User: What is the starting design, and how does it sit on its target?

Advisor: It is a 66-residue minibinder for a stress-response A/B barrel domain-containing protein from Aspergillus.

Target sequence: MPPITRVVQIQFKDGVDADTRRTTLEKVRAMKVNCLSRETGQPYIQSIKVGKDVSPEPLNNGFTHQFILEFNSEADRDYYSSRDPAHQAVIAGLGPVLEKIQILDIIDGEI

Starting binder: SKILRKFFDAAEDNLDVIGNPSFLSKESLEYFEFMKKLQKEIGDNESNPLYFSVEFLVESMEKVLQ

In silico complex, binder last:
Amino acid sequence: MPPITRVVQIQFKDGVDADTRRTTLEKVRAMKVNCLSRETGQPYIQSIKVGKDVSPEPLNNGFTHQFILEFNSEADRDYYSSRDPAHQAVIAGLGPVLEKIQILDIIDGEI
Amino acid sequence: SKILRKFFDAAEDNLDVIGNPSFLSKESLEYFEFMKKLQKEIGDNESNPLYFSVEFLVESMEKVLQ
């Protein structure tokens, strides 16, 4: 099964202060160690990158931050999306602070 | 291991609990107390594969309950 790259783009609500934005993003980054495989008991996400948009073009559609996750397989991505309790805890915290969110998954080279 | 199986089985049975803004059902409180009990069993043993994940879940659920 090929690797999957997940891209998540977010916009924080205007009223969310800097400390809350930082804490939220730190919880996303922490999923690298907190999301565990049911089969192995070990971390299964290969990479998480988290950052503020630094693109120079005026083409970000209001999104302010992005997470990029690498999974070894569709099965790992599916577990992450639907069943991983650490990921679900992060999702529960996002609702109050996000204006919008966009998710796209790719398999590199599949057009 | 037995503690890993307990963790994953409980998590599977209670995923909707963490996402629920009203965390007052008997089932929600039982899941939270179970995770706190696992945290005690792990103690300060950071080499336990559950150490960071259980700490994260307990902290996250505490914030939802406030």
């Amino acid at each position: 099964m090929p690797p999957i790259t997940r891209v998540v783009q977010i916009q924080f609500k205007d009223g969310v202060d800097a400390d809350t934005r930082r804490t939220t993003l730190e919880k996303v980054r922490a999923m690298k160690v907190n999301c565990l495989s049911r089969e192995t008991g070990q971390p299964y996400i290969q990479s998480i990158k988290v950052g503020k948009d630094v693109s120079p073009e005026p083409l970000n559609n209001g999104f302010t931050h992005q997470f990029i996750l690498e999974f070894n397989s569709e099965a790992d991505r599916d577990y992450y999306s639907s069943r991983d309790p650490a990921h679900q805890a992060v999702i529960a915290g996002l609702g109050p602070v996000l204006e919008k969110i966009q998710i796209l998954d790719i398999i590199d080279g599949e057009i | 291991s037995k503690i890993l199986r307990k963790f994953f089985d409980a998590a599977e049975d209670n995923l909707d609990v963490i996402g629920n803004p009203s965390f007052l059902s008997k089932e929600s409180l039982e899941y939270f107390e179970f995770m706190k009990k696992l945290q005690k069993e792990i103690g300060d043993n950071e080499s336990n594969p559950l150490y960071f994940s259980v700490e994260f879940l307990v902290e996250s659920m505490e914030k939802v309950l406030q």

The prediction finds no reliable placement for it on the target. All structures and binding effects here come from computation, not measurement.

User: What does swapping the binder's Ser53Ala do?

Advisor: The design ranks far higher. Ala53, in helix 3, rests against target Asn34 and Leu36 in a now defined complex. Alanine favors helices and has no hydroxyl to bury, which may explain the gain. This becomes the best design so far.

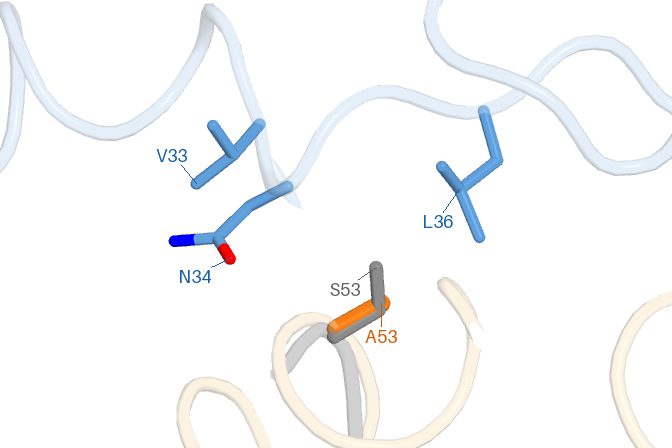
Ser53Ala near target Val33, Asn34 and Leu36, with the old side chain gray, the new one orange and target residues blue. Throughout, dashed lines are the polar contacts of just the one model drawn; the description keeps to bonds found in a majority of the models.

User: What about adding Glu12Asp+Gly19Arg+Tyr51Phe?

Advisor: Computed binding goes up sharply. In helix 1, Asp12 keeps glutamate's salt bridges to target Arg38 and Arg83 and its backbone hydrogen bond to Arg83. Gly19 only grazed target Gln88 and Ala92, whereas Arg19 hydrogen-bonds to Gln88 and the Ser82 backbone, despite Arg83's positive charge nearby. Position 51 makes no lasting contact either way.

The binder also shifts. Its Asp16 pairs with target Arg83, Pro49 meets Asn34 and Phe52 meets Lys27, while Leu15 leaves Pro85 and Ile18 leaves Pro85 and Gln88. No single swap can take the credit, and all three carry forward in the best design so far.

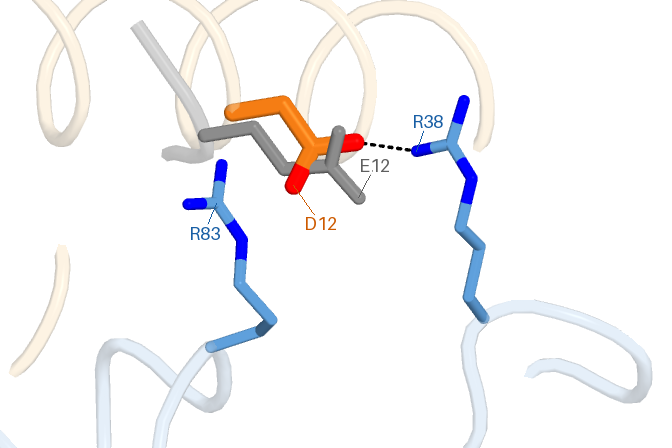
Glu12Asp with target Arg38 and Arg83.

User: How does Phe8Tyr+Leu15Asp+Phe56Leu compare with that?

Advisor: It ranks far lower, with no dependable placement. Phe8 lay along the target's Leu36, Ser37 and Arg38 loop, Leu15 against Arg83 and Gln88, and Phe56 across Gln88, Ala89 and Ala92. Making the first two more polar and the third smaller probably spoils this packing, so the swaps are dropped.

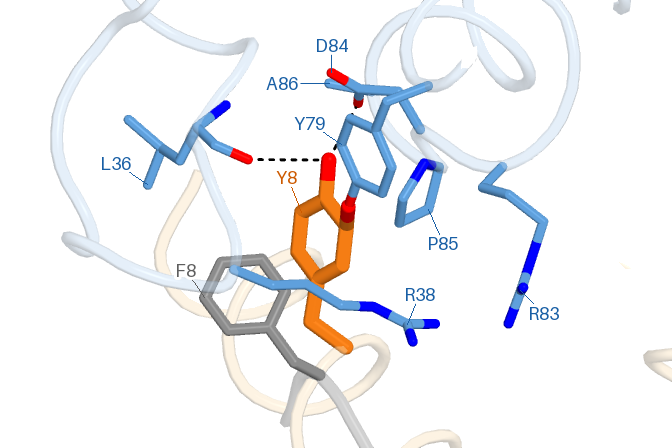
Phe8Tyr amid target Leu36, Arg38, Tyr79, Arg83 and Pro85.

User: And Phe8Ala+Arg19Glu+Phe52Ile?

Advisor: That set is expected to reduce affinity greatly. Ala8 reaches only target Arg38, Glu19 merely brushes Arg83 without arginine's hydrogen bonds, and Ile52 trades Lys27 for glancing contacts with Asn34, Ala86 and Ala89. The binder moves, and its Ala11, Leu15 and Pro49 lose contacts too. The shorter side chains seem to fill the interface poorly.

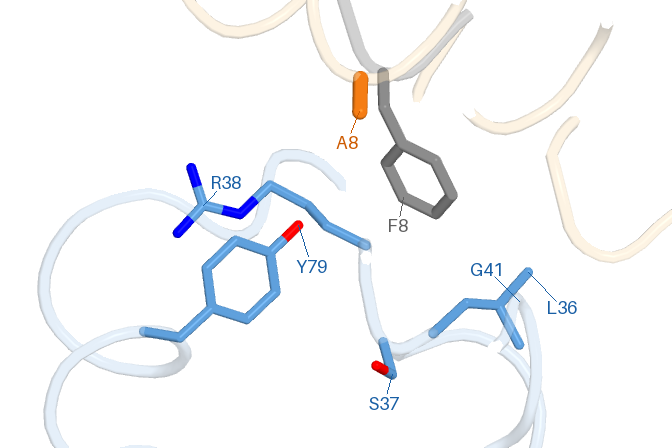
Phe8Ala beside target Leu36, Ser37 and Arg38.

User: What happens with Phe8Trp+Asn48Leu+Pro49Tyr?

Advisor: Computed binding falls steeply, and the placement becomes uncertain. In the binder's loop, Asn48 skimmed target Asn34, and Pro49 sat against Asn34 and Leu36. Losing proline's rigidity could matter, as could crowding tryptophan into Phe8's space.

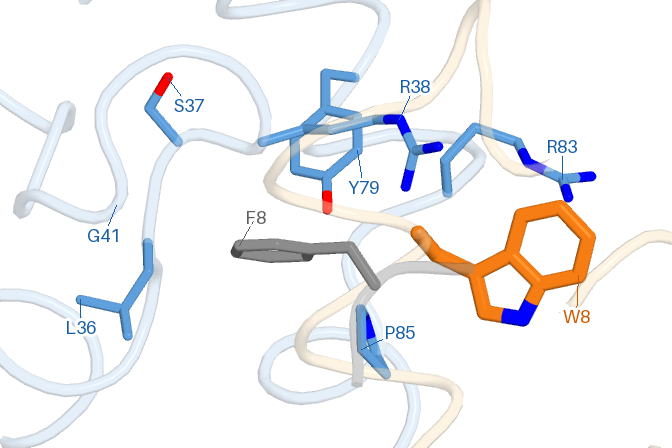
Phe8Trp, overlaid on the earlier pose, near target Leu36, Arg38 and Tyr79.

User: Where does Leu4Tyr+Arg19Ile+Phe56Tyr land?

Advisor: It ranks lower than the best design so far. Position 4, in helix 1, moves from target Gly41 to Leu36, and Tyr56 keeps phenylalanine's partners. Ile19 just grazes target Arg83, and its side chain cannot hydrogen-bond, a plausible cost. Binder Ala11, Leu15 and Pro49 also lose contacts.

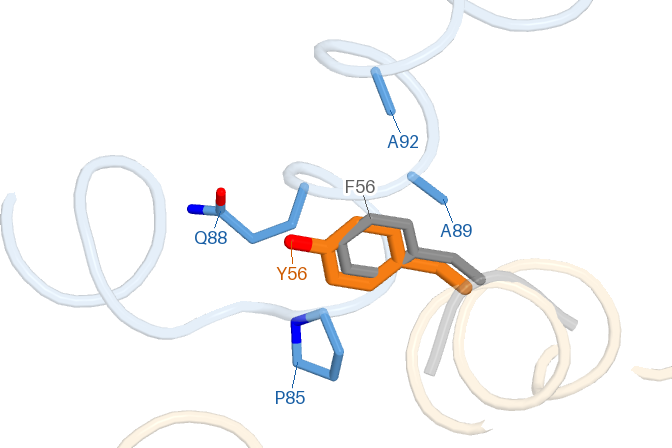
Phe56Tyr with target Pro85, Gln88, Ala89 and Ala92.

User: What does Glu27Arg do?

Advisor: The ranking hardly moves. Neither residue at this helix 2 position makes steady contact with the target, which probably explains why reversing the charge matters so little. The swap is not kept.

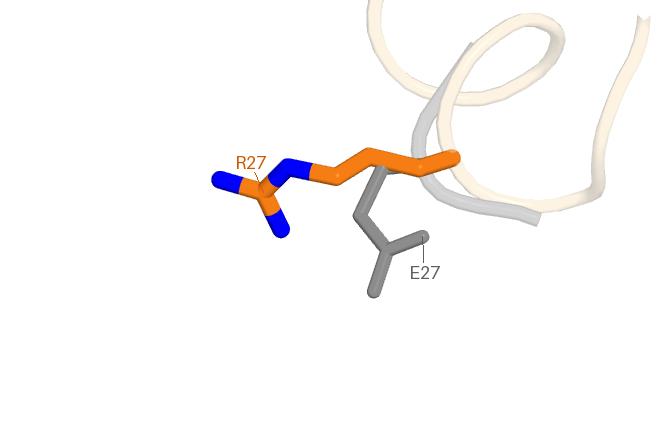
Glu27Arg, with no target residue close enough to draw.

User: How about Phe8Val?

Advisor: Computed binding drops a long way. Phe8 covered target Leu36, Ser37 and Arg38, with a backbone hydrogen bond to Arg38, while valine only leans on Arg38. Binder Asp9 also loses its salt bridge to that arginine, Leu15 leaves target Gln88, and Pro49 leaves Asn34. This lone swap suggests that being hydrophobic is not enough here: the ring's shape seems to seat the surrounding interface.

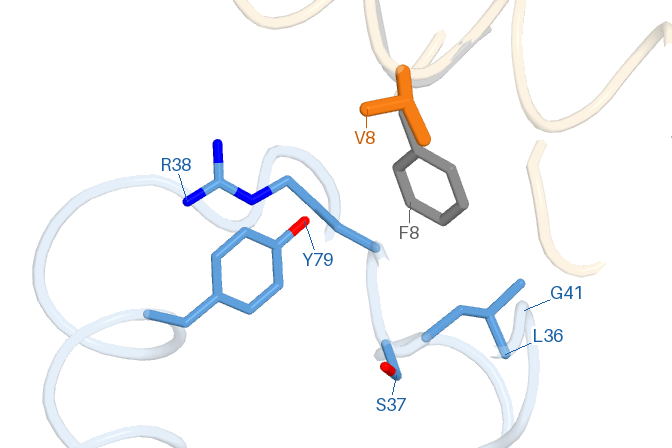
Phe8Val beside target Leu36, Ser37 and Arg38.

User: And Arg19Asp+Phe52Met+Phe56Gln?

Advisor: The design ranks much lower and has no settled pose. Aspartate is probably too short for Arg19's hydrogen bonds to target Ser82 and Gln88. Helix 3 also gives up the rings that met target Lys27 and the Gln88, Ala89 and Ala92 patch. Any of these losses could contribute.

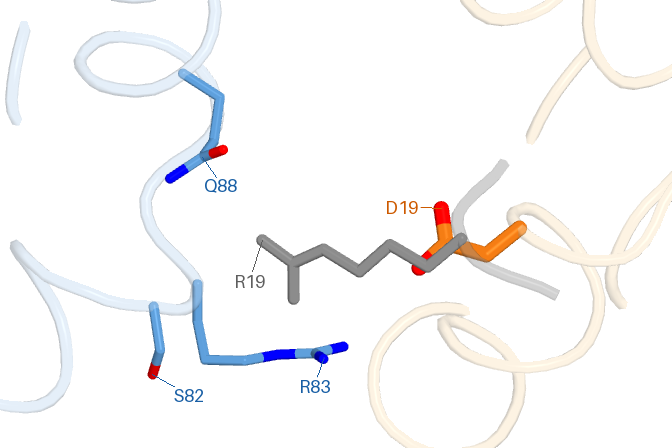
Arg19Asp, overlaid on the earlier pose, with target Ser82, Arg83 and Gln88.

User: What is the effect of Asp12Pro?

Advisor: It is expected to reduce affinity severely, and no reliable complex emerges. Asp12 bridged target Arg38 and Arg83. Proline has no charge to offer them and tends to break helices, so both pairing and shape may suffer.

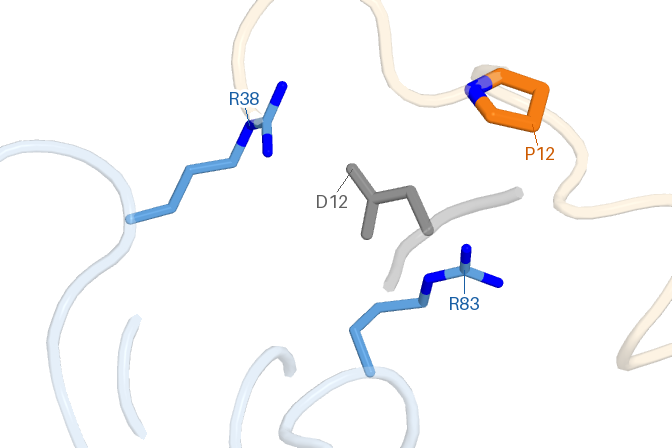
Asp12Pro, overlaid on the earlier pose, with target Arg38 and Arg83.

User: What about Phe56Asp?

Advisor: It ranks far lower. Asp56 leaves the target's Gln88, Ala89 and Ala92 patch and only skims Lys27 and Asn34. As the binder shifts, its Ile18 and Leu50 find contacts, but Asp9's salt bridge, Asp12's backbone hydrogen bond and Leu15's contact with target Gln88 disappear. A small charged group seems a poor cover for this alanine-rich surface.

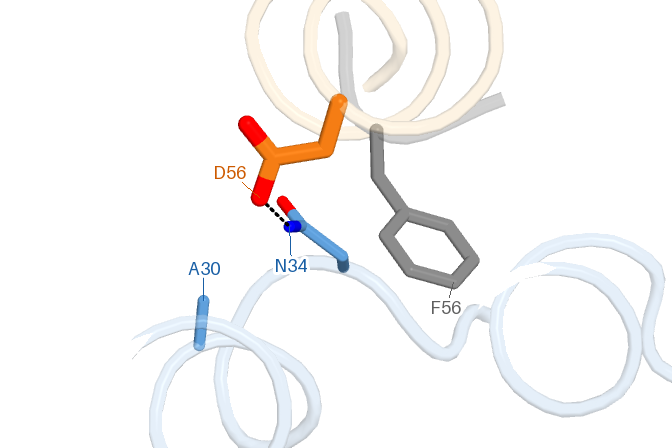
Phe56Asp, with the old binder overlaid on the new pose, near target Ala30 and Asn34.

User: How does Ala11Pro+Asp16Leu+Pro49Ser fare?

Advisor: Computed binding goes down heavily, with no trustworthy pose. Ala11 touched target Pro85, Asp16 paired with Arg83, and Pro49 met Asn34 and Leu36. The swaps may kink helix 1, remove a salt bridge and loosen the loop, but their effects cannot be separated.

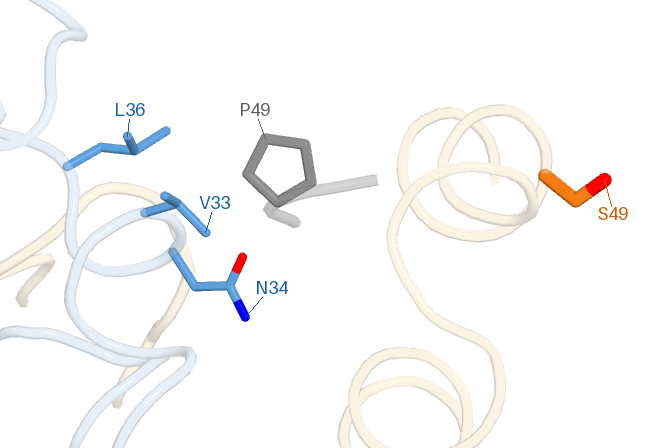
Pro49Ser, overlaid on the earlier pose, near target Val33, Asn34 and Leu36.

User: And Leu15Ile?

Advisor: Computed binding stays about level. The side chain still meets target Arg83 but exchanges Gln88 for Pro85, and binder Arg19 loses its hydrogen bond to Gln88. A similarly sized hydrophobic residue apparently serves, and that bond looks dispensable here. Leu15 stays.

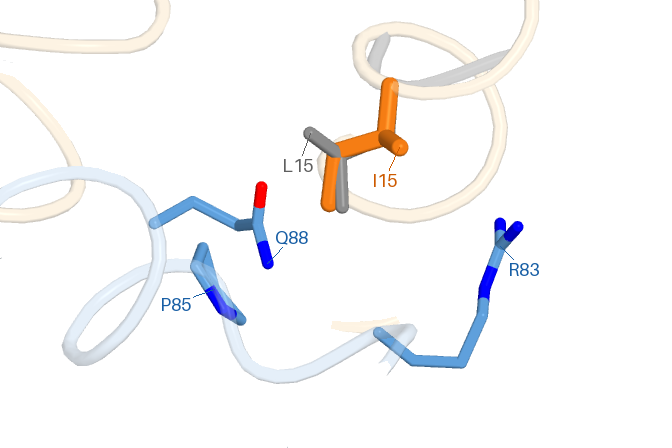
Leu15Ile with target Arg83, Pro85 and Gln88.

User: What comes of Asp9Gly+Asp16Lys+Phe52Thr?

Advisor: A far lower ranking, and no clear placement. Asp9 and Asp16 paired with target Arg38 and Arg83, respectively. Glycine removes one charge and lysine reverses the other, probably repelling Arg83, while threonine replaces the ring that met target Lys27.

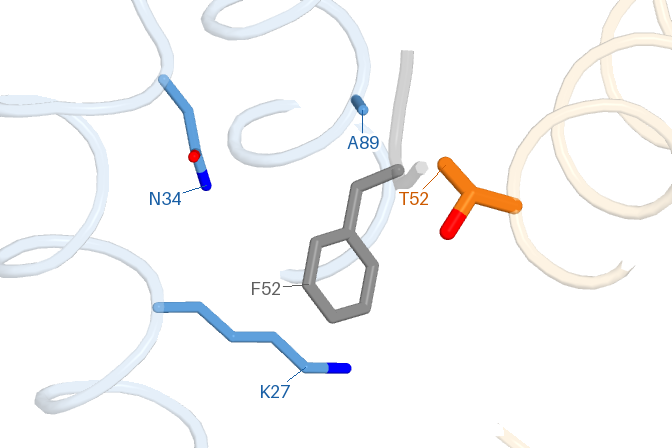
Phe52Thr, overlaid on the earlier pose, near target Lys27, Asn34 and Ala89.

User: What about Asp9Glu+Ala53Ile+Leu57Arg?

Advisor: Together they are expected to reduce affinity substantially, leaving the pose unresolved. Glu9 preserves the charge that paired with target Arg38, so suspicion falls more on helix 3. In the best design so far, Ala53 nestles against target Pro85 and Ala86, and Leu57 against Pro85. Added bulk and charge may not fit there.

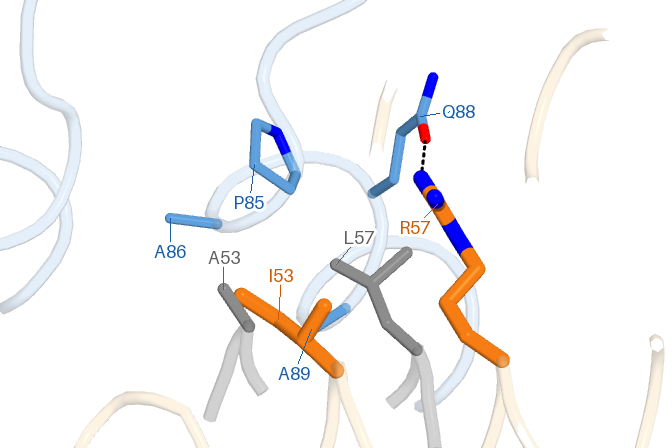
Ala53Ile+Leu57Arg with target Pro85, Ala86, Gln88 and Ala89.

User: What does Phe56Tyr do alone?

Advisor: It ranks about the same and is not adopted. Tyrosine covers target Gln88, Ala89 and Ala92 as phenylalanine does, so the hydroxyl appears tolerated. The earlier decline with Leu4Tyr+Arg19Ile+Phe56Tyr therefore more likely came from the other two swaps.

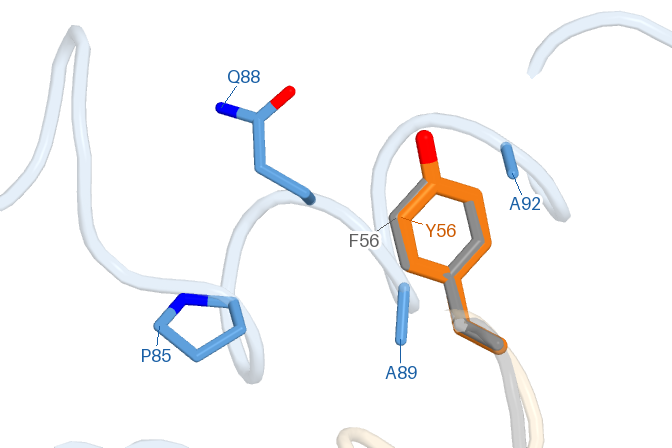
Phe56Tyr beside target Pro85, Gln88, Ala89 and Ala92.

User: And Leu4Val+Phe52Tyr+Ala53Lys?

Advisor: Computed binding goes far down, and the binder has no convincing placement. Leu4 reached target Gly41, and Phe52 met Lys27. Their replacements are fairly conservative, whereas a long, charged lysine may not fit Ala53's space by target Pro85 and Ala86, though this round cannot isolate that.

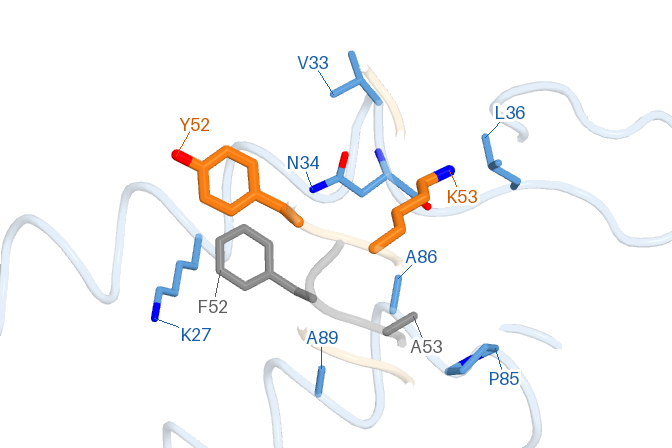
Ala53Lys+Phe52Tyr, overlaid on the earlier pose, near target Lys27, Asn34, Pro85 and Ala86.

User: Which design is best overall?

Advisor: The one carrying Glu12Asp+Gly19Arg+Tyr51Phe+Ser53Ala. It ranks far higher than the start and has a confidently predicted interface.

Final binder: SKILRKFFDAADDNLDVIRNPSFLSKESLEYFEFMKKLQKEIGDNESNPLFFAVEFLVESMEKVLQ

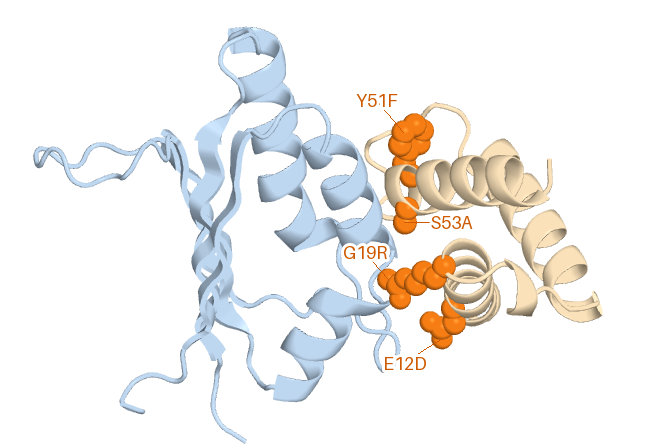
The final complex, with the target pale blue, the binder pale orange and the side chains changed from the start as orange spheres.

User: What does this target want from a binder?

Advisor: The predictions favor acidic residues at binder positions 9, 12 and 16, facing target Arg38 and Arg83. They favor phenylalanine at 8 against the target's Leu36 to Arg38 loop, phenylalanine or tyrosine at 56 over Gln88, Ala89 and Ala92, and leucine or isoleucine at 15. Small, nonpolar Ala53 suits the spot by target Pro85, which binder Phe7, Ala11 and Leu57 also surround. Binder Arg19, Pro49 and Phe52 look worth keeping, although they were only changed in combinations.

The clearest things to avoid are valine at 8, aspartate at 56, proline at 12 and serine at 53. Less directly, the predictions discourage bulk at 53 and losing the negative charges that face the target's arginines.